# Antibody side chains at the strand surface of ribosomal protein uS17

An aspartate set between two valines, a charge within a largely hydrophobic stretch of strand, was the most distinctive residue of the site examined on bacterial small ribosomal subunit protein uS17. The binder was an antibody Fv, and each variant was compared with the baseline, meaning the best design up to that point. All structures and effects on binding were computed from predicted models of the interface, and none was measured.

Target sequence: MERGRRKVRVGRVVSNKMDKTIVVSVEDFVRHPLYNKPVKRTKKFKAHDENNVCSIGDRVRIMETRPLSKDKRFRLVDVIEKVK

Starting Fv: VH: QVQLVQSGAEVKKPGSSVKVSCKASGGTSKFVRYSWVRQAPGQGLEYLGYIAQYVGIINYNEKFKGRVTITADKSTSTAYMELSSLRSEDTAVYYCARTDTVYTPNGEQKEVWGQGTMVTVSS VL: DVVMTQSPLSLPVTLGQPASISCRSSQSLVDSFGDTYLNWFQQRPGQSPRRLIYKASNRASGVPDRFSGSGSGTDFTLKISRVEAEDVGVYYCMQDLVLPETFGQGTKLEIK

The predicted pose of the binder on its target:
Amino acid sequence: MERGRRKVRVGRVVSNKMDKTIVVSVEDFVRHPLYNKPVKRTKKFKAHDENNVCSIGDRVRIMETRPLSKDKRFRLVDVIEKVK
Amino acid sequence: QVQLVQSGAEVKKPGSSVKVSCKASGGTSKFVRYSWVRQAPGQGLEYLGYIAQYVGIINYNEKFKGRVTITADKSTSTAYMELSSLRSEDTAVYYCARTDTVYTPNGEQKEVWGQGTMVTVSS
Amino acid sequence: DVVMTQSPLSLPVTLGQPASISCRSSQSLVDSFGDTYLNWFQQRPGQSPRRLIYKASNRASGVPDRFSGSGSGTDFTLKISRVEAEDVGVYYCMQDLVLPETFGQGTKLEIK
């Protein structure tokens, strides 16, 4: 049985303190069940950065992967905008 | 300025492989992406994949089902694209492009294209 | 894969007249930060492609101001306010939000 497509997210690096690991913030919108208007929701994902190339503020593309650890299920696939 | 020079035209038989090179000369940023795009005669552009070596990332268009291998050599500033199990429909001009992922102050990424490499697959 | 559909595919234009090319994507090209991952490329006869427009509406360096891009979401337009002889070639839209990157079919612009 073939797996479905891996999810790709575009986000901004908010932490790079851990070795080979970045925290990426992705904003999304969900409908408020009571007011029926979009509400911004921010999710953070840990992603693998093998070469420690990301800086805080970089815009990156991350892709879903097999779990690399309990909380790390994404890997870096592109640095779209490099701050420095 | 950065210049990209690709290897020369090739004529190949079906079932063989081709490896096209793309050499960058001039200044080199740390955060560059090499992309490969092809164009069959009289047809549009088709993306093959890219390598972002300093990030350790390679991505391929799944259409080619593992027939494409993209690599780079930092010491020679050269990117490579190899296409295996060649078919007549792989006849195309193959382009490389180099993009600096560091934006300029106005938000633009600098980009340079190679001259293209004609690959002809015929029996 | 995101499908990019251009219209028209062939565009004969009188010199000095405006030209307009449409591009539609099969899904939104806007990321969560509001950036739009739609690009326009020009390929003159016998030449490599050249990026004209990035992020839907921004002209790349060296691109004349008679070229403009507009649109958001899934519907995009490239306009040339006054076509010149050097504008002959094929124009492609391209999305780079979703992997793999994909191009439209191309629009061949010719002087009639």

Residues were numbered sequentially along each chain, without an antibody numbering scheme.

## The heavy-chain and light-chain loops

For heavy-chain Phe31 to Ile together with heavy-chain Gly56 to Ala, the predicted binding outlook was likely neutral. In this variant, Ile31 in CDR-H1 rested against target Lys82, and Ala56 in CDR-H2 only grazed target Asn51. The starting Fv could not be placed reliably on the target, so there were no earlier contacts to compare. It remained the baseline.

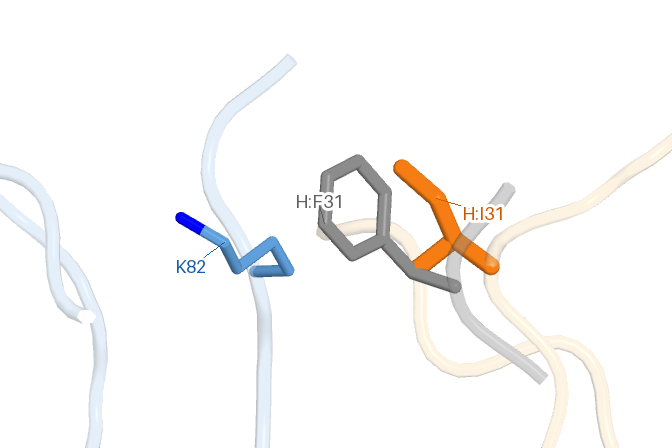
Heavy-chain Phe31 to Ile near target Lys82, with the earlier binder superposed on the new pose, the old side chain in gray, the new in orange and the target in blue. Dashes in these pictures mark polar contacts in a single prediction; some don't hold up in repeat predictions, and the text doesn't count them.

The light-chain Asp31 to Ser variant was predicted to bind more weakly. The replacement removed a negative charge from CDR-L1, which may have mattered against a target rich in arginine and lysine. Neither version had a dependable pose in which to check that inference.

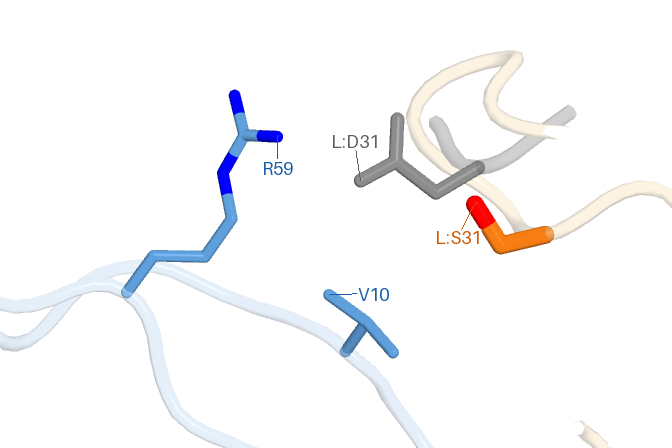
Light-chain Asp31 to Ser, with target Val10 and Arg59.

Heavy-chain Tyr50 to Met and Asn59 to Trp, placed together in the baseline, seemed unfavorable to modelled binding. CDR-H2 lost an aromatic ring and its hydroxyl at one position and gained considerable bulk at the other. The binding geometry stayed uncertain, and neither replacement could be blamed alone.

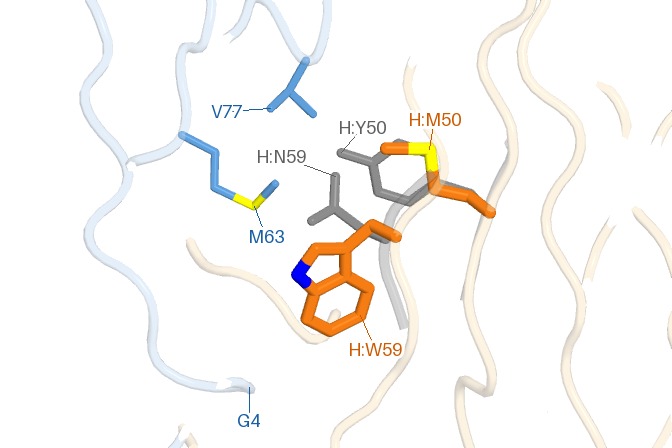
Heavy-chain Tyr50 to Met and Asn59 to Trp, with target Gly4, Met63 and Val77 and the earlier binder superposed on the new pose.

Changing light-chain Leu97 to Ile left the Fv a weaker predicted binder. Isoleucine branches closer to the backbone than leucine and might have constrained CDR-L3 differently, but no trustworthy contacts were available to explain the result.

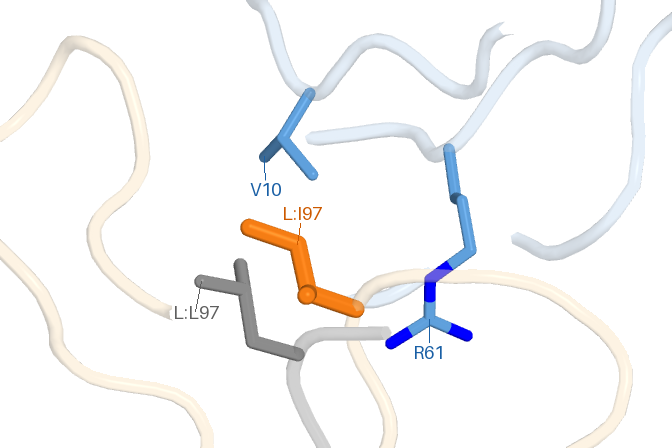
Light-chain Leu97 to Ile, with target Val10 and Arg61.

With heavy-chain Thr101 to Trp and light-chain Leu99 to Thr, the complex was expected to form less readily. A small polar residue in CDR-H3 became a large aromatic one, while CDR-L3 lost hydrophobic surface. No clear pose emerged, and the two effects could not be separated.

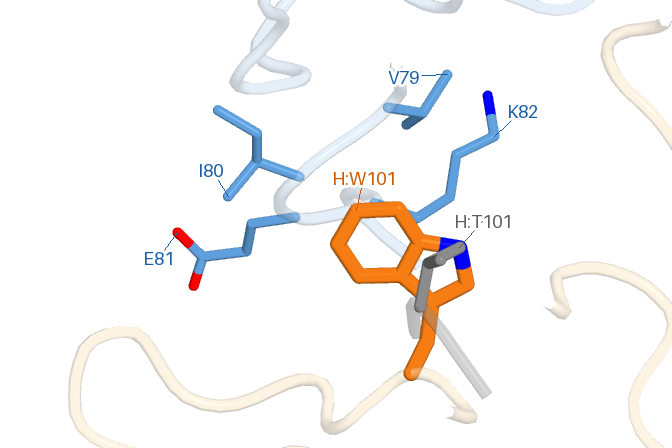
Heavy-chain Thr101 to Trp, with target Val79, Ile80, Glu81 and Lys82.

The effect of light-chain Phe33 to Trp was to reduce predicted binding. The larger indole may have fitted less well than a single ring at this CDR-L1 position, although the models were too uncertain to show it.

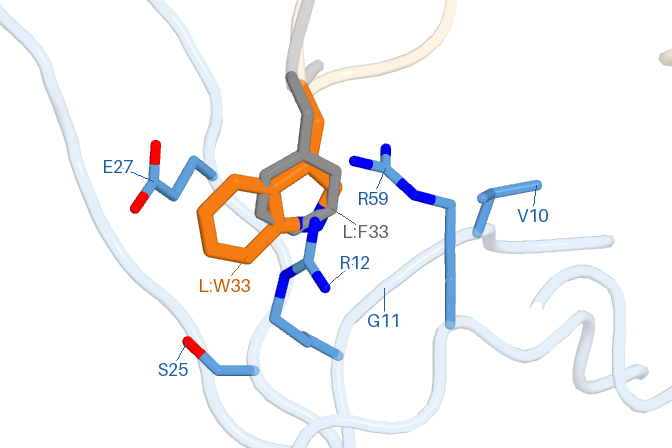
Light-chain Phe33 to Trp, with target residues including Val10, Gly11, Arg12 and Arg59.

## CDR-L3 and its neighbouring loops

With the starting Fv still the baseline, light-chain Leu99 to Gln had a computed binding outlook that was likely neutral. Gln99 lay against target Met63, whereas the leucine had no reliably assigned partner. A polar side chain thus appeared tolerable at this CDR-L3 position, but it offered no clear advantage and was not kept.

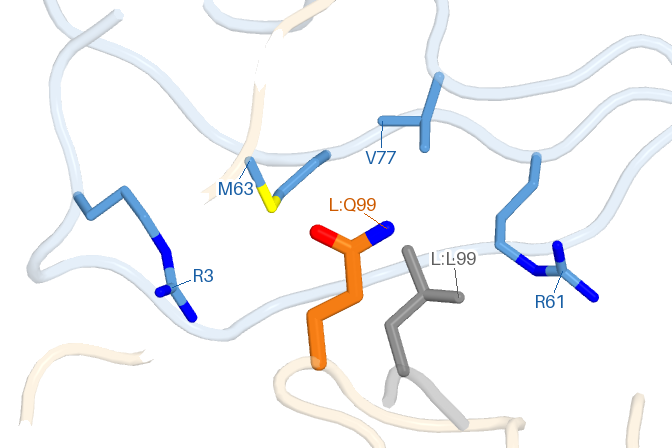
Light-chain Leu99 to Gln, with target Arg3, Arg61, Met63 and Val77.

All told, the variant combining heavy-chain Gln109 to Arg with light-chain Phe33 to Tyr was predicted to bind much like the baseline. It added a positive charge to CDR-H3 and a hydroxyl to the CDR-L1 ring. Its placement on the target remained unresolved, and neither replacement was carried forward.

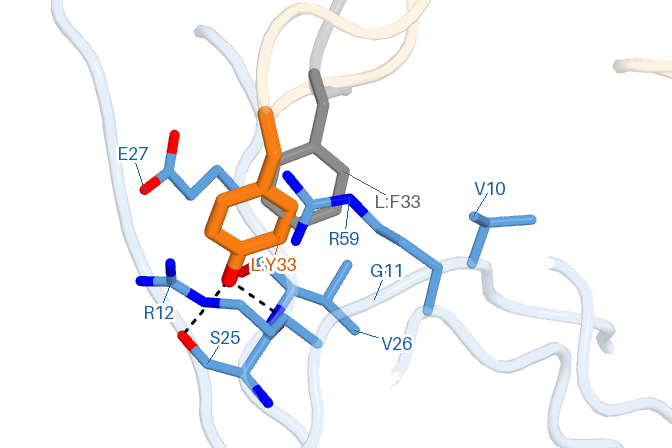
Light-chain Phe33 to Tyr, with target residues including Val10, Arg12, Glu27 and Arg59.

Light-chain Val98 to Glu appeared highly favorable to predicted binding. The Fv now adopted a defined pose, in which Glu98 in CDR-L3 formed a hydrogen bond to the backbone of target Val8. A valine side chain cannot make such a bond, so the longer, polar residue plausibly helped to anchor the loop. This variant became the baseline.

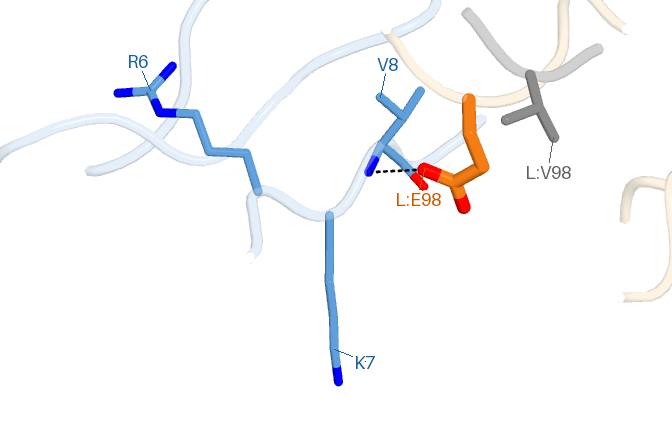
Light-chain Val98 to Glu, with target Arg6, Lys7 and Val8.

Introducing heavy-chain Ala52 to Ser along with light-chain Glu98 to Gln made the Fv a stronger predicted binder. Gln98 kept the hydrogen bond to the target Val8 backbone and also packed against that residue, which suggested that a negative charge was unnecessary there. Heavy-chain position 52 had no persistent target contact as either alanine or serine. Elsewhere in CDR-H2, heavy-chain Val55 lost contact with target Val53, and heavy-chain Ile57 with target Leu76. The gain could not be assigned to either replacement alone, and both entered the baseline.

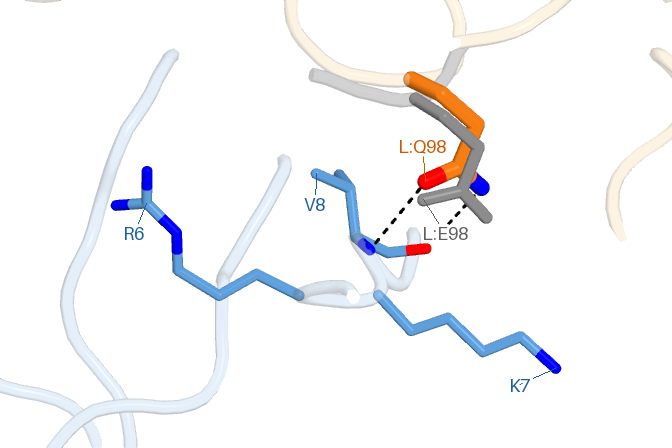
Light-chain Glu98 to Gln, with target Arg6, Lys7 and Val8.

## CDR-H1 and CDR-H2

After heavy-chain Arg33 to Ala, the complex was predicted to form less readily. This CDR-H1 arginine had made a salt bridge with target Asp78 while lying close to the like charge of target Arg61. Alanine made no lasting contact with the target. The salt bridge was apparently worth more than any relief from repulsion, and arginine was retained.

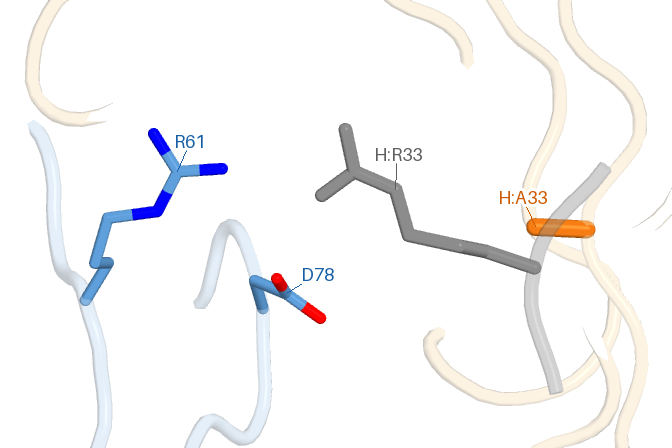
Heavy-chain Arg33 to Ala, with target Arg61 and Asp78.

Relative to the baseline, heavy-chain Ile57 to Phe improved computed binding. Isoleucine had touched target Val77, whereas the phenyl ring also reached target Met63 and Arg75. A broad, flat ring probably suited the surface formed by methionine, valine and the long arginine side chain. The backbone of heavy-chain Gly56 gained a hydrogen bond to target Arg75, while heavy-chain Asn59 lost its bond to that residue and light-chain Leu99 lost contact with target Met63. Phe57 was carried forward.

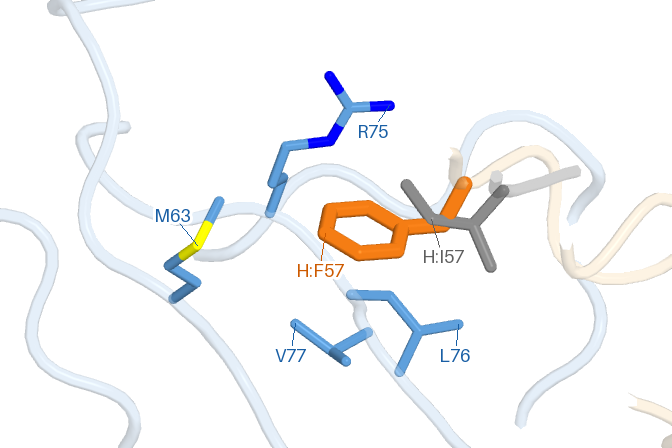
Heavy-chain Ile57 to Phe, with target Met63, Arg75, Leu76 and Val77.

## CDR-H3 and the target's C-terminal segment

For heavy-chain Thr101 to Tyr, the predicted binding outlook was strongly negative. Threonine had formed a hydrogen bond to the backbone of target Val79. Tyrosine instead bonded to target Asp78 and lay against Val79 and Ile80.

The surrounding interface also shifted. Heavy-chain Tyr50 gained a hydrogen bond to the target Val77 backbone, and heavy-chain Val55 and Tyr103 gained packing against target Val77 and Val83, respectively. However, heavy-chain Phe31 parted from target Val79, and heavy-chain Val102 from both Val79 and Lys82. The bulky ring probably disrupted a close fit that the new contacts could not replace. The earlier variant containing Trp101 agreed with this reading, although it carried a second replacement. Thr101 stayed in the baseline.

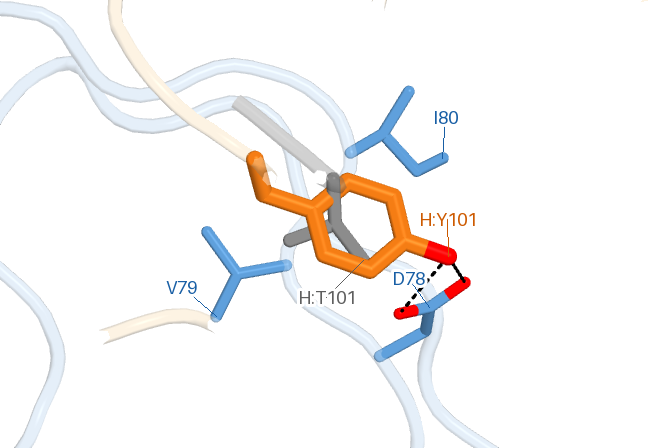
Heavy-chain Thr101 to Tyr, with target Asp78, Val79 and Ile80 and the earlier binder superposed on the new pose.

The heavy-chain Tyr103 to Gln variant was predicted to bind about as well as the baseline. The ring's packing against target Ile80 disappeared, but the hydrogen bond between the backbones of these two residues persisted. The main chain therefore seemed more important here than the side chain. The baseline kept its tyrosine.

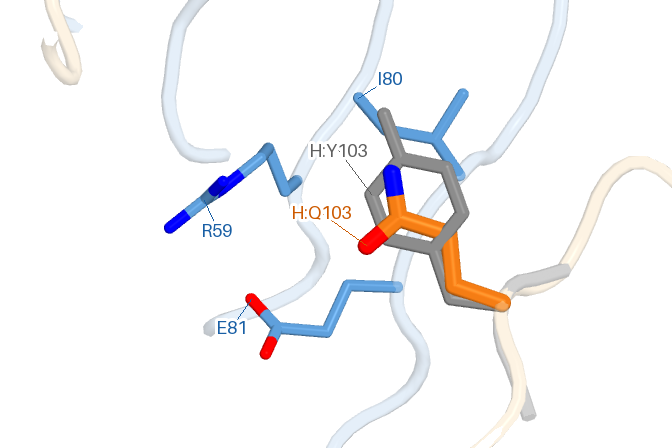
Heavy-chain Tyr103 to Gln, with target Arg59, Ile80 and Glu81.

Heavy-chain Val102 to Tyr seemed unfavorable to modelled binding. Valine had nestled against target Val79 and Lys82, and tyrosine exchanged that packing for a main-chain hydrogen bond with Lys82. Neighbouring heavy-chain Tyr103 lost both its backbone bond and its packing with target Ile80, meeting Lys82 instead. Light-chain Ser32 also lost its bond to the target Val10 backbone.

Heavy-chain Tyr50 and Val55 gained the same contacts with target Val77 as in the Tyr101 variant. This suggested that a large ring at either position pushed the Fv toward a similar, less suitable arrangement. Val102 was retained.

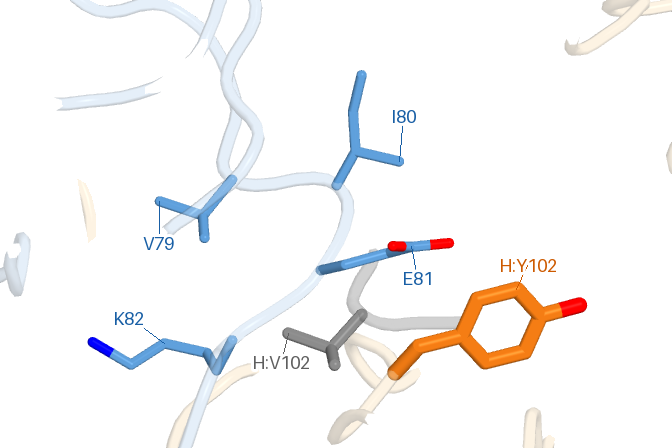
Heavy-chain Val102 to Tyr, with target Val79, Ile80, Glu81 and Lys82.

## The whole interface

The best design of the series differed from the start by heavy-chain Ala52 to Ser, heavy-chain Ile57 to Phe and light-chain Val98 to Gln. Its predicted binding was far better than that of the starting Fv, and its interface was modelled with confidence.

Final Fv: VH: QVQLVQSGAEVKKPGSSVKVSCKASGGTSKFVRYSWVRQAPGQGLEYLGYISQYVGFINYNEKFKGRVTITADKSTSTAYMELSSLRSEDTAVYYCARTDTVYTPNGEQKEVWGQGTMVTVSS VL: DVVMTQSPLSLPVTLGQPASISCRSSQSLVDSFGDTYLNWFQQRPGQSPRRLIYKASNRASGVPDRFSGSGSGTDFTLKISRVEAEDVGVYYCMQDLQLPETFGQGTKLEIK

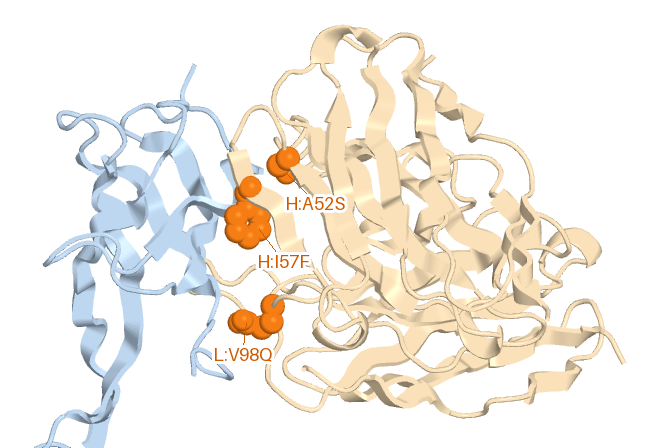
The final complex, with the target in pale blue, the binder in pale orange and the side chains that differ from the start as orange spheres.

On the light chain, the predictions favored a polar side chain at position 98 that could reach the target Val8 backbone. Both glutamate and glutamine did so, with glutamine tested only alongside heavy-chain Ser52. In the final model, light-chain Asp31 and Phe33 lay against target Val10, with the ring extending over Gly11, Arg12 and Arg59. Light-chain Asp35 formed a salt bridge with target Arg59, and the backbones of light-chain Asp96 and Leu97 bonded to target Arg61. Serine at light-chain position 31, tryptophan at 33 and isoleucine at 97 were each disfavored.

On the heavy chain, the predictions favored arginine at position 33 to pair with target Asp78, and an aromatic ring at 57 to span target Met63, Arg75 and Val77. Along target residues 79 to 82, they favored compact CDR-H3 side chains: a hydrogen-bonding threonine at 101 and a hydrophobic valine at 102. Position 103 accepted tyrosine or glutamine with its backbone bond intact. The changes to avoid were removal of the salt bridge at 33 and large rings at 101 or 102, where new contacts came at the expense of the existing packing and backbone hydrogen bonds.